Engineer: The target is the MTTase N-terminal domain of tRNA-2-methylthio-N(6)-dimethylallyladenosine synthase from Christiangramia forsetii. The site spans target strands and the helices and loops beside them.

The target sequence is: RKLFIESYGCAMNFSDSEIVASILSKEGFNTTQNLEEADLVLVNTCSIREKAEQTVRKRLEKYNAVKRINPGMKVGVLGCMAERLKDKFLEEEKIVDLVVGPDAYKDLPNLINEVEE

The starting minibinder, of 82 residues, is: GPKEVKPVAVRVFNPNGKRYALIGVLDEDGEYISMKILDSESLIDNALSTFREVLEDYGFSEEEIDRILDEMREKLEEVFNQ

Predicted complex (target, then binder):
């Protein structure tokens, strides 16, 4: 399975992204930088800044366009600001399949399996 | 440009014996503008294409973007050419 993962607007702290990549590597994910082949897209954001939020929203629109031609692709939002994005943008368009805060990262394999079923 | 930016940060980790490169670009406040994880040199060109799009949206000049992407490529090639 192919993972496309990117992060926006967080402090320079790679630990969350390392944790997520390590967990999903154990589940057999390899990375891709080509959205069209991604089975799972994860975007991590912990920033409250308007510029970072705008960037994430533009990225989500791009993911949604790819999902229309690859409907098996799943999209997740990670990070401490995930609920904020869900409440204002993602609920109306339903482009996000899961929202996961930092306390739940070790549950990611189970959460992903539930969405894929 | 006139503002100080720490444009490129790279970190290597090997969670299951497979090499990963985390690479990101920082703004003047020390937050990363964007970060990606690569596990293969073949992914570099696509990653840089996405970084260019994001940096353009942030308002970087073409000259600044070219410098950032050249540094990113150099760092990523070092990780995967060992």
């Amino acid at each position: 399975r192919k993972l496309f993962i990117e992060s926006y607007g967080c402090a320079m702290n790679f630990s969350d992204s390392e944790i997520v990549a390590s967990i999903l590597s154990k589940e057999g994910f390899n990375t891709t930088q080509n959205l069209e082949e991604a089975d799972l897209v994860l975007v991590n954001t912990c920033s409250i800044r308007e510029k970072a939020e705008q960037t994430v929203r533009k990225r989500l629109e791009k993911y949604n366009a790819v999902k229309r031609i690859n409907p098996g692709m799943k999209v997740g939002v990670l990070g401490c600001m995930a609920e904020r994005l869900k409440d204002k943008f993602l609920e109306e368009e339903k482009i996000v399949d899961l929202v996961v805060g930092p306390d739940a990262y070790k549950d990611l394999p189970n959460l992903i399996n539930e969405v894929e079923e | 440009g006139p503002k100080e930016v720490k444009p490129v940060a790279v970190r290597v980790f090997n969670p299951n014996g497979k090499r990963y490169a985390l690479i990101g670009v920082l703004d003047e406040d020390g937050e990363y503008i964007s970060m990606k994880i690569l596990d293969s040199e073949s992914l570099i060109d696509n990653a840089l294409s996405t970084f260019r799009e994001v940096l353009e949206d942030y308002g970087f000049s073409e000259e600044e973007i070219d410098r950032i992407l050249d540094e990113m490529r150099e760092k990523l090639e070092e990780v995967f050419n060992q």

Analyst: Every structure and binding effect here is computed, with nothing measured. Each mutant is built on and compared with the baseline, the best design so far. At the start, the binder's third strand pairs with the backbone of target Ser7, Gly9 and Cys10.

Engineer: What happens with the binder replacements p.Phe13Arg and p.Glu31Tyr?

Analyst: Phe13, on the first strand, rests against target Glu18 and Ala21. Glu31, on the third, touches target Gly9 and Cys10, hydrogen-bonds to Ser47 and forms a salt bridge with Arg49. The calculation strongly disfavors this mutant and finds no reliable binding arrangement. Losing either the ring's packing or the charge pair could be responsible.

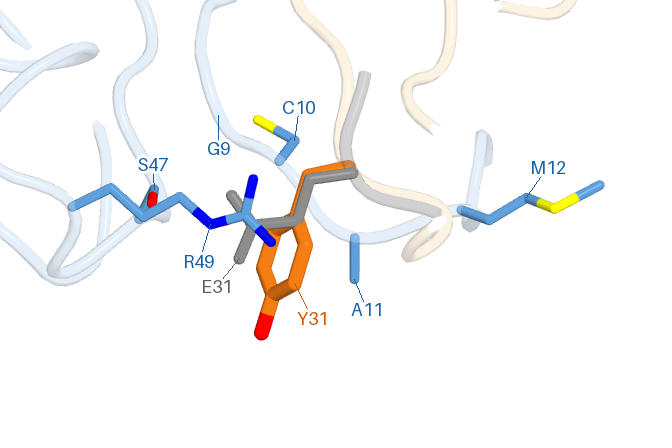
Binder p.Glu31Tyr is shown near target Ser47 and Arg49, with the old side chain gray, the new one orange and target residues blue. In every panel, a dashed line is a polar contact in that particular model; the discussion ignores those that don't recur across predictions.

Engineer: What about p.Phe13Met with p.Tyr58Phe?

Analyst: Phe13 covers target Glu18 and Ala21, while Tyr58, in the binder's first helix, leans on target Lys51. The mutant is a far poorer predicted binder, with no trustworthy placement. Both replacements are chemically modest, and there are no dependable contacts to show which matters.

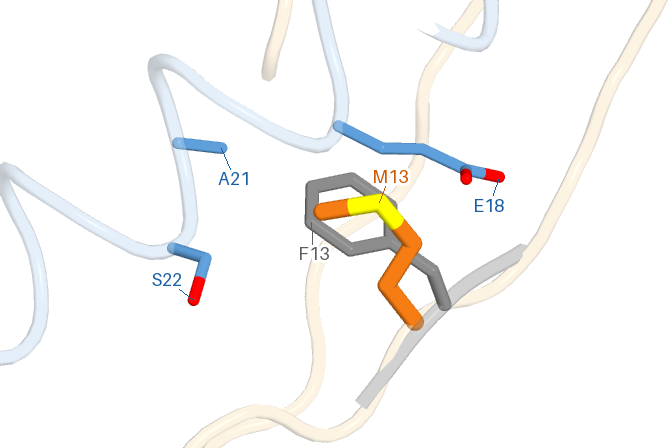
Binder p.Phe13Met is shown with target Glu18, Ala21 and Ser22.

Engineer: And p.Asn16Leu with p.Lys18Leu?

Analyst: These binder loop residues hydrogen-bond to target Ser25 and Asn30, respectively. Replacing them is expected to hurt badly, and the complex becomes uncertain. Leucine side chains cannot make those bonds, which may be the cost.

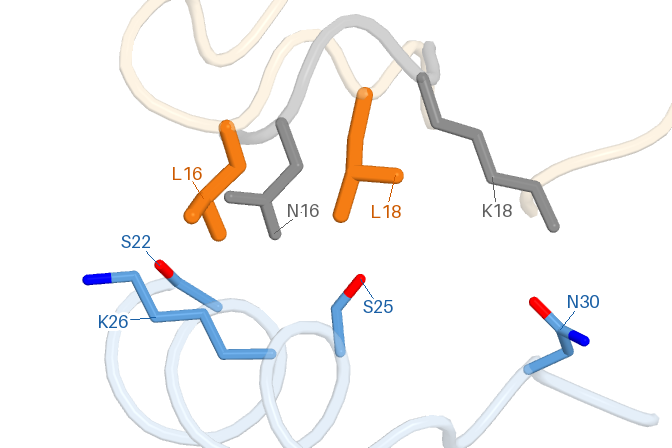
Binder p.Asn16Leu and p.Lys18Leu appear near target Ser25 and Asn30.

Engineer: How do p.Tyr32Phe and p.Leu43Gln fare?

Analyst: Tyr32, on the third strand, pairs backbone to backbone with target Gly9 and Cys10 and touches Ala11. Leu43, in the first helix, lies against target Thr31, Thr32 and Gln33. This mutant is favored by the calculation and becomes the baseline.

Phe32 keeps the pairing and packs against target Met12 and Phe14. Gln43 still touches target Gln33 and hydrogen-bonds to the backbone and side chain of Thr31. A nonpolar ring among greasy neighbors and an amide among polar ones both plausibly contribute.

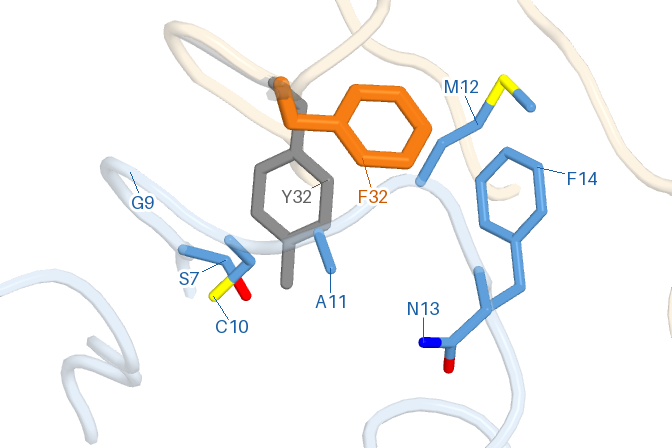
Binder p.Tyr32Phe is shown among target Gly9, Cys10, Met12 and Phe14.

Engineer: What do p.Arg11Gln and p.Asp57Glu do?

Analyst: Arg11, on the first strand, touches target Phe14 and forms a salt bridge with Glu18. Asp57, in the first helix, has a backbone hydrogen bond to target Lys51 and a salt bridge with Lys58. The pair is predicted to destabilize the complex greatly. Gln11 only grazes target Phe14, and Glu57 hardly reaches target Lys58. Binder Ala9 and Met35 also leave target Phe14, suggesting that the loosening extends beyond the lost salt bridges.

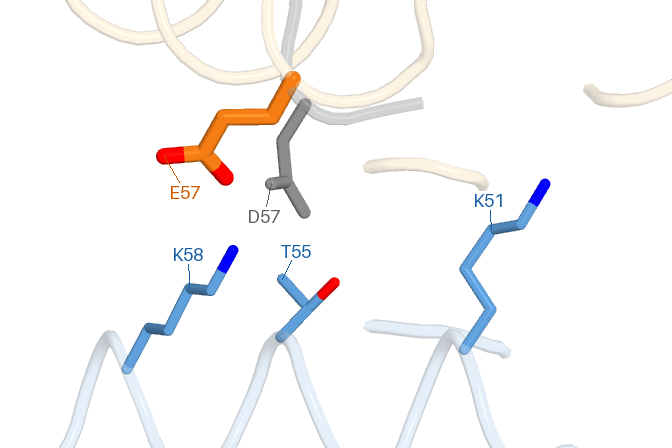
Binder p.Asp57Glu appears with target Lys51, Thr55 and Lys58.

Engineer: How about p.Leu38Ile with p.Gln43Glu?

Analyst: Leu38, on the third strand, touches target Gln33, and Gln43 bonds to target Thr31. This combination is computed to be unfavorable. Ile38 keeps its contact, but Glu43 trades target Thr31 for the backbone of Gln33 and sits near target Glu37. Repulsion between the acids and loss of the amide's hydrogen-bond donor are likely costs.

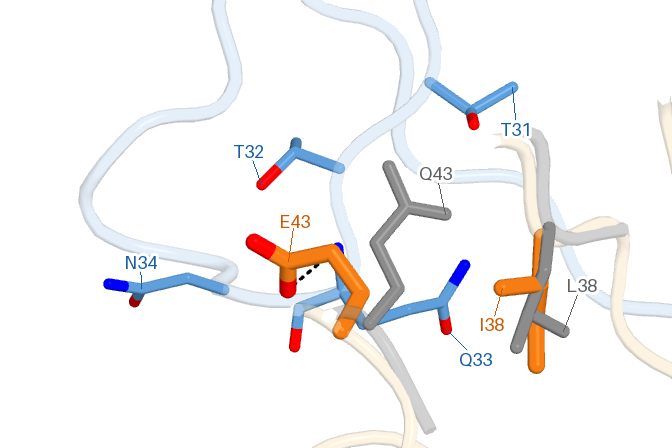
Binder p.Gln43Glu and p.Leu38Ile are shown beside target Thr31 through Asn34.

Engineer: What comes of p.Arg11Glu and p.Leu26Ile?

Analyst: Arg11 engages target Phe14 and Glu18, whereas Leu26, on the second strand, just brushes target Met12. The mutant is heavily disfavored by the calculation. Neither new residue holds a lasting contact, and binder Ala9, Phe13 and Tyr20 lose packing. An acid facing target Glu18 probably turns attraction into repulsion.

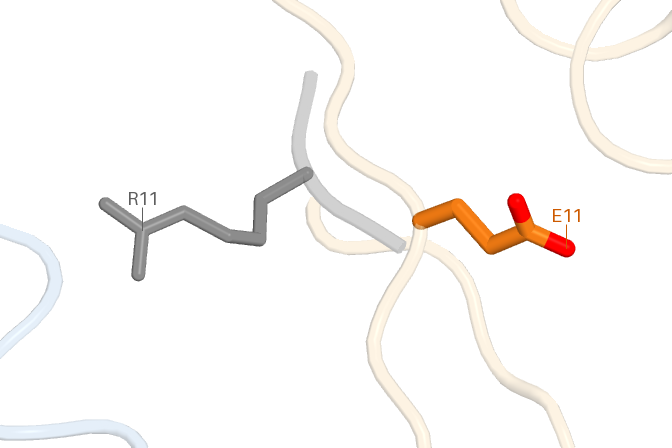
Binder p.Arg11Glu is shown with the old binder laid onto the new pose and no target residue close enough to draw.

Engineer: And p.Arg11Gln together with p.Phe13Tyr?

Analyst: Both old residues meet target Glu18, Arg11 by charge and Phe13 by packing. The result is a much poorer predicted binder. Neither replacement stays in contact, and binder Pro15 comes off target Ser22. The first strand seems to need its hold on this target helix, though neither replacement is isolated.

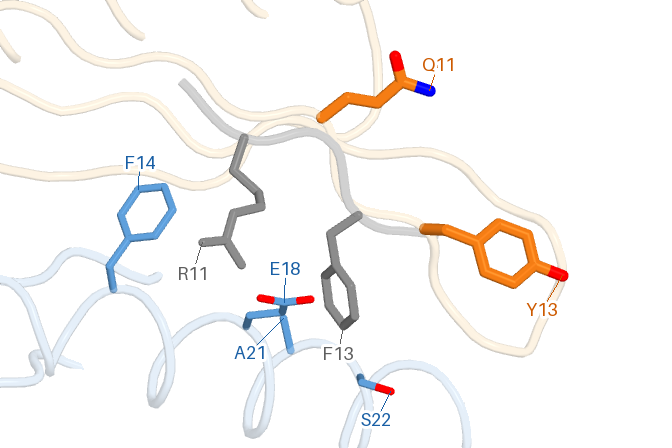
Binder p.Arg11Gln and p.Phe13Tyr appear with target Phe14, Glu18, Ala21 and Ser22.

Engineer: What is the prediction for p.Glu31His and p.Gln43Arg?

Analyst: In this baseline, Glu31 touches target Ala11 and pairs with Arg49, while Gln43 bonds to target Thr31. These replacements are expected to hurt severely, and no credible complex emerges. Histidine gives up the negative charge, and arginine may fit poorly where the amide sits.

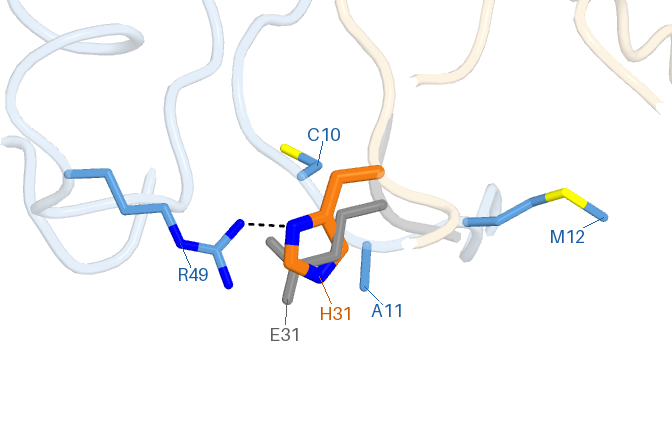
Binder p.Glu31His is shown near target Ala11 and Arg49.

Engineer: What about p.Arg11Met with p.Lys36Met?

Analyst: Arg11 pairs with target Glu18. Lys36, on the third strand, pairs with target Glu6 and hydrogen-bonds to Gln33. The mutant is computed to be highly unfavorable, with its position on the target unresolved. Methionine can make neither salt bridge, but the two losses need not matter equally.

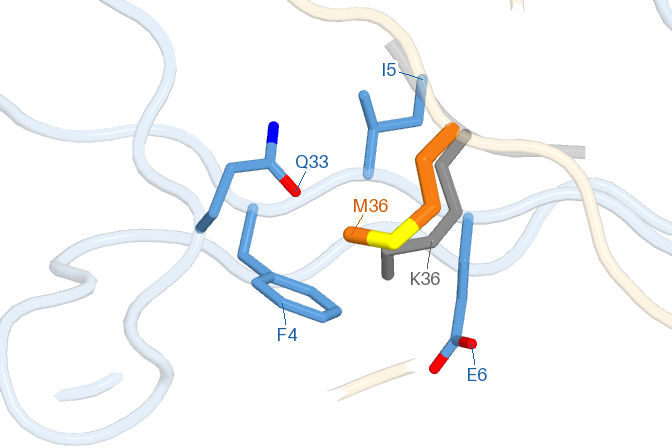
Binder p.Lys36Met appears beside target Phe4, Glu6 and Gln33.

Engineer: How do p.Leu22Lys and p.Tyr58Met compare with the baseline?

Analyst: Leu22, on the second strand, nestles against target Phe14, Ser17 and Glu18, and Tyr58 touches target Lys51. The calculation disfavors the pair by a wide margin and cannot place the binder reliably. Putting a charge into leucine's packed position is one possible cause.

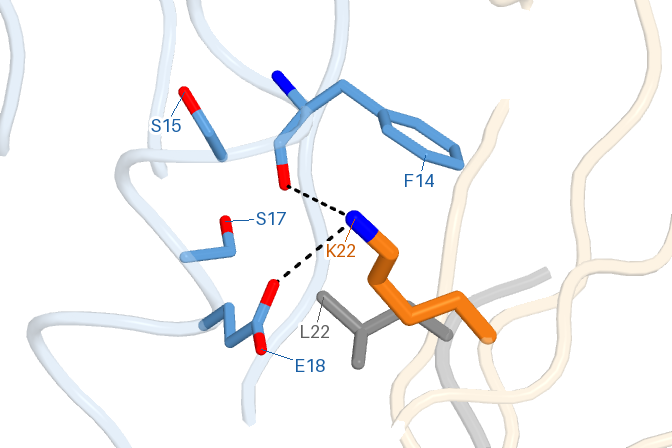
Binder p.Leu22Lys is shown with target Phe14, Ser17 and Glu18.

Engineer: And p.Pro15Ser with p.Gln43His?

Analyst: Pro15, in a loop, rests on target Ser22, and Gln43 bonds to target Thr31. Predicted binding is essentially unchanged, so the baseline stays. Ser15 adds a hydrogen bond to target Ser22, while His43 touches target Thr32 and Gln33 without bonding to Thr31. A gain may offset a loss, or both replacements may simply be tolerated.

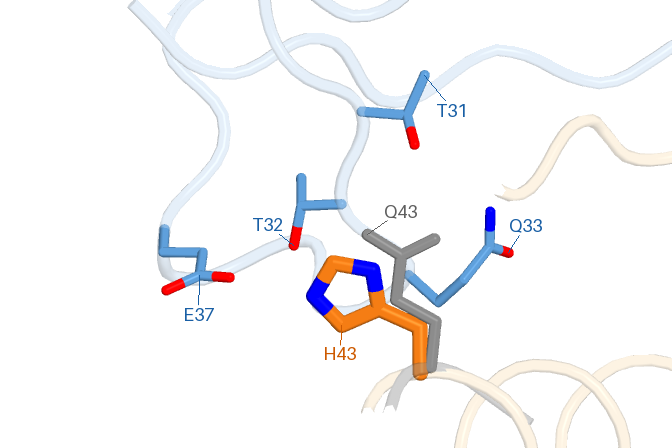
Binder p.Gln43His appears near target Thr31, Thr32 and Gln33.

Engineer: What happens with p.Tyr20Phe and p.Met35Gln?

Analyst: Tyr20, on the second strand, touches target Thr31. Met35, on the third, pairs with the backbone of target Ser7 and packs against Ser7 and Phe14. Together the replacements are predicted to stabilize the complex, and both carry forward.

Phe20 contacts target Ser25 and Thr31. Gln35 retains the pairing and adds hydrogen bonds to target Ser7 and Ser17, while binder Ile37 gains contact with target Ala21. The amide may suit those hydroxyls better than methionine does, although Phe20 could share the credit.

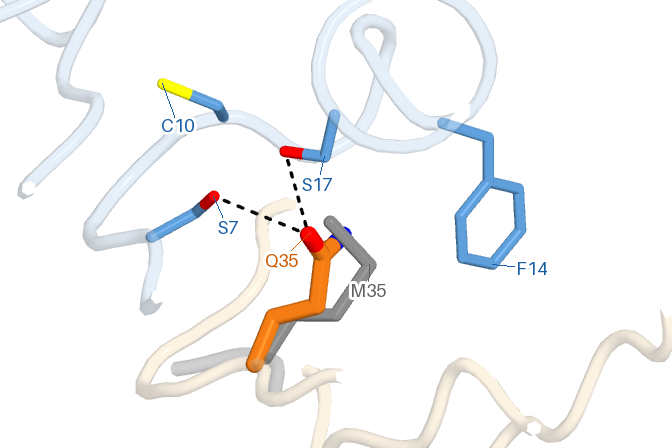
Binder p.Met35Gln is shown with target Ser7, Phe14 and Ser17.

Engineer: What about p.Lys36Leu with p.Tyr58Gln?

Analyst: Lys36 pairs with target Glu6 but also lies near the positive target Arg59. Tyr58 still leans on target Lys51. This mutant is a better predicted binder and takes over as the baseline.

Leu36 packs against target Phe4 and Glu6, Gln58 only skims target Tyr8 and Thr55, and binder Glu53 gains a salt bridge with target Arg59. New packing and relief of repulsion may outweigh the lost contacts. Since Lys36 and Tyr58 are replaceable here, their earlier mutants may have suffered mainly from the accompanying replacements at binder positions 11, 13 and 22.

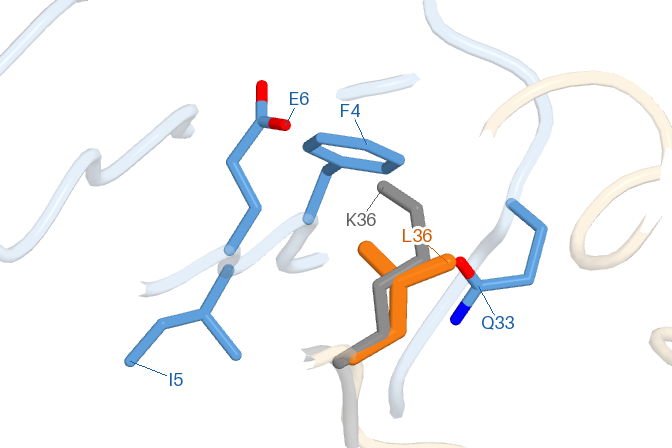
Binder p.Lys36Leu appears beside target Phe4, Glu6 and Gln33.

Engineer: How do p.Ser34Thr and p.Gln35Ser fare?

Analyst: Ser34, on the third strand, lightly touches target Ser7 and Tyr8, and Gln35 bonds to target Ser7 and Ser17. The calculation is about neutral, and neither replacement is kept. Ser35 retains only the backbone pairing, while Thr34 bonds to the backbone of target Ser7 and packs against Tyr8, perhaps compensating.

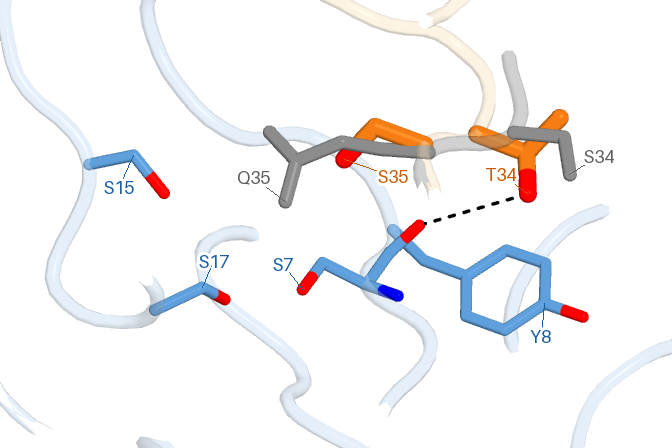
Binder p.Gln35Ser and p.Ser34Thr are shown with target Ser7, Tyr8 and Ser17.

Engineer: What do p.Glu31Asp and p.Gln43Met do?

Analyst: Glu31 touches target Gly9 and Cys10 and pairs with Arg49, while Gln43 bonds to target Thr31. The mutant is predicted to destabilize the complex sharply, so the baseline stands. Asp31 keeps the same partners, but Met43 packs without hydrogen bonds, and binder Ile37 loses target Ser17 and Ala21. The missing amide is a plausible cause, though the shorter acid might also shift the strand.

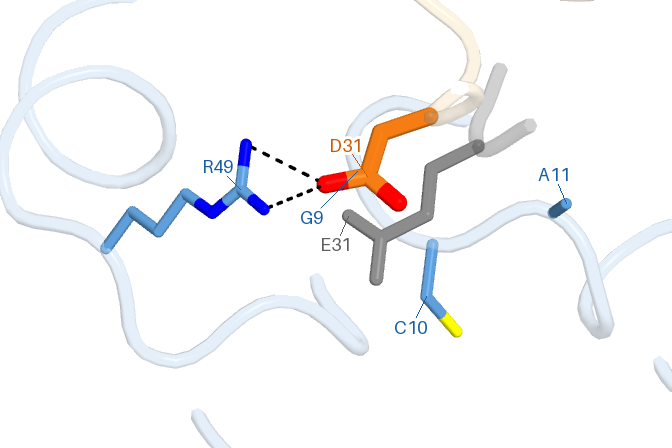
Binder p.Glu31Asp appears near target Gly9, Cys10 and Arg49.

Engineer: Which design is best overall?

Analyst: The one carrying p.Tyr20Phe, p.Tyr32Phe, p.Met35Gln, p.Lys36Leu, p.Leu43Gln and p.Tyr58Gln. It is a far better predicted binder than the start, with a confidently modelled interface.

Its sequence is: GPKEVKPVAVRVFNPNGKRFALIGVLDEDGEFISQLILDSESQIDNALSTFREVLEDQGFSEEEIDRILDEMREKLEEVFNQ

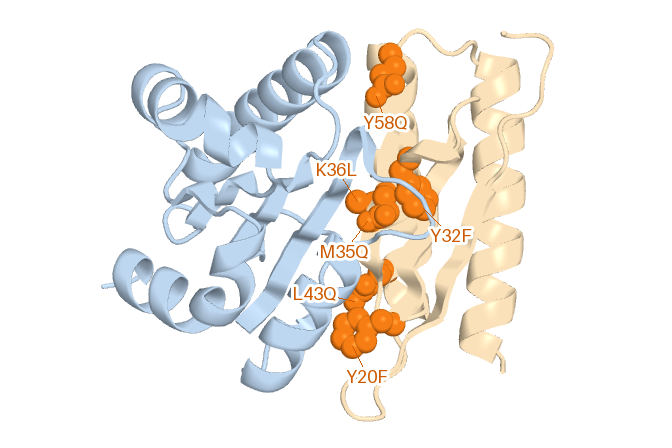
The whole final complex shows the target in pale blue and the binder in pale orange, with side chains that differ from the start as orange spheres.

Engineer: So what does this target want from a binder?

Analyst: The predictions favor a strand that pairs with target Ser7, Gly9 and Cys10 through binder positions 32 and 35. Along it, they favor Glu31 facing target Arg49, a nonpolar ring at 32 by target Met12, a neutral polar residue at 35 by the target serines, and leucine at 36 against target Phe4.

Against the target helix bearing Glu18, they favor binder Arg11 for charge, with Phe13, Phe20 and probably Leu22 for packing. At binder position 43, they favor glutamine bonding to target Thr31, with histidine tolerated in one combination.

They disfavor mutants that replace binder Arg11, Phe13 or Glu31, put lysine at 22, make both 16 and 18 leucine, or put a charged residue or methionine at 43. Because the replacements all come in pairs, each preference at a single position remains an inference.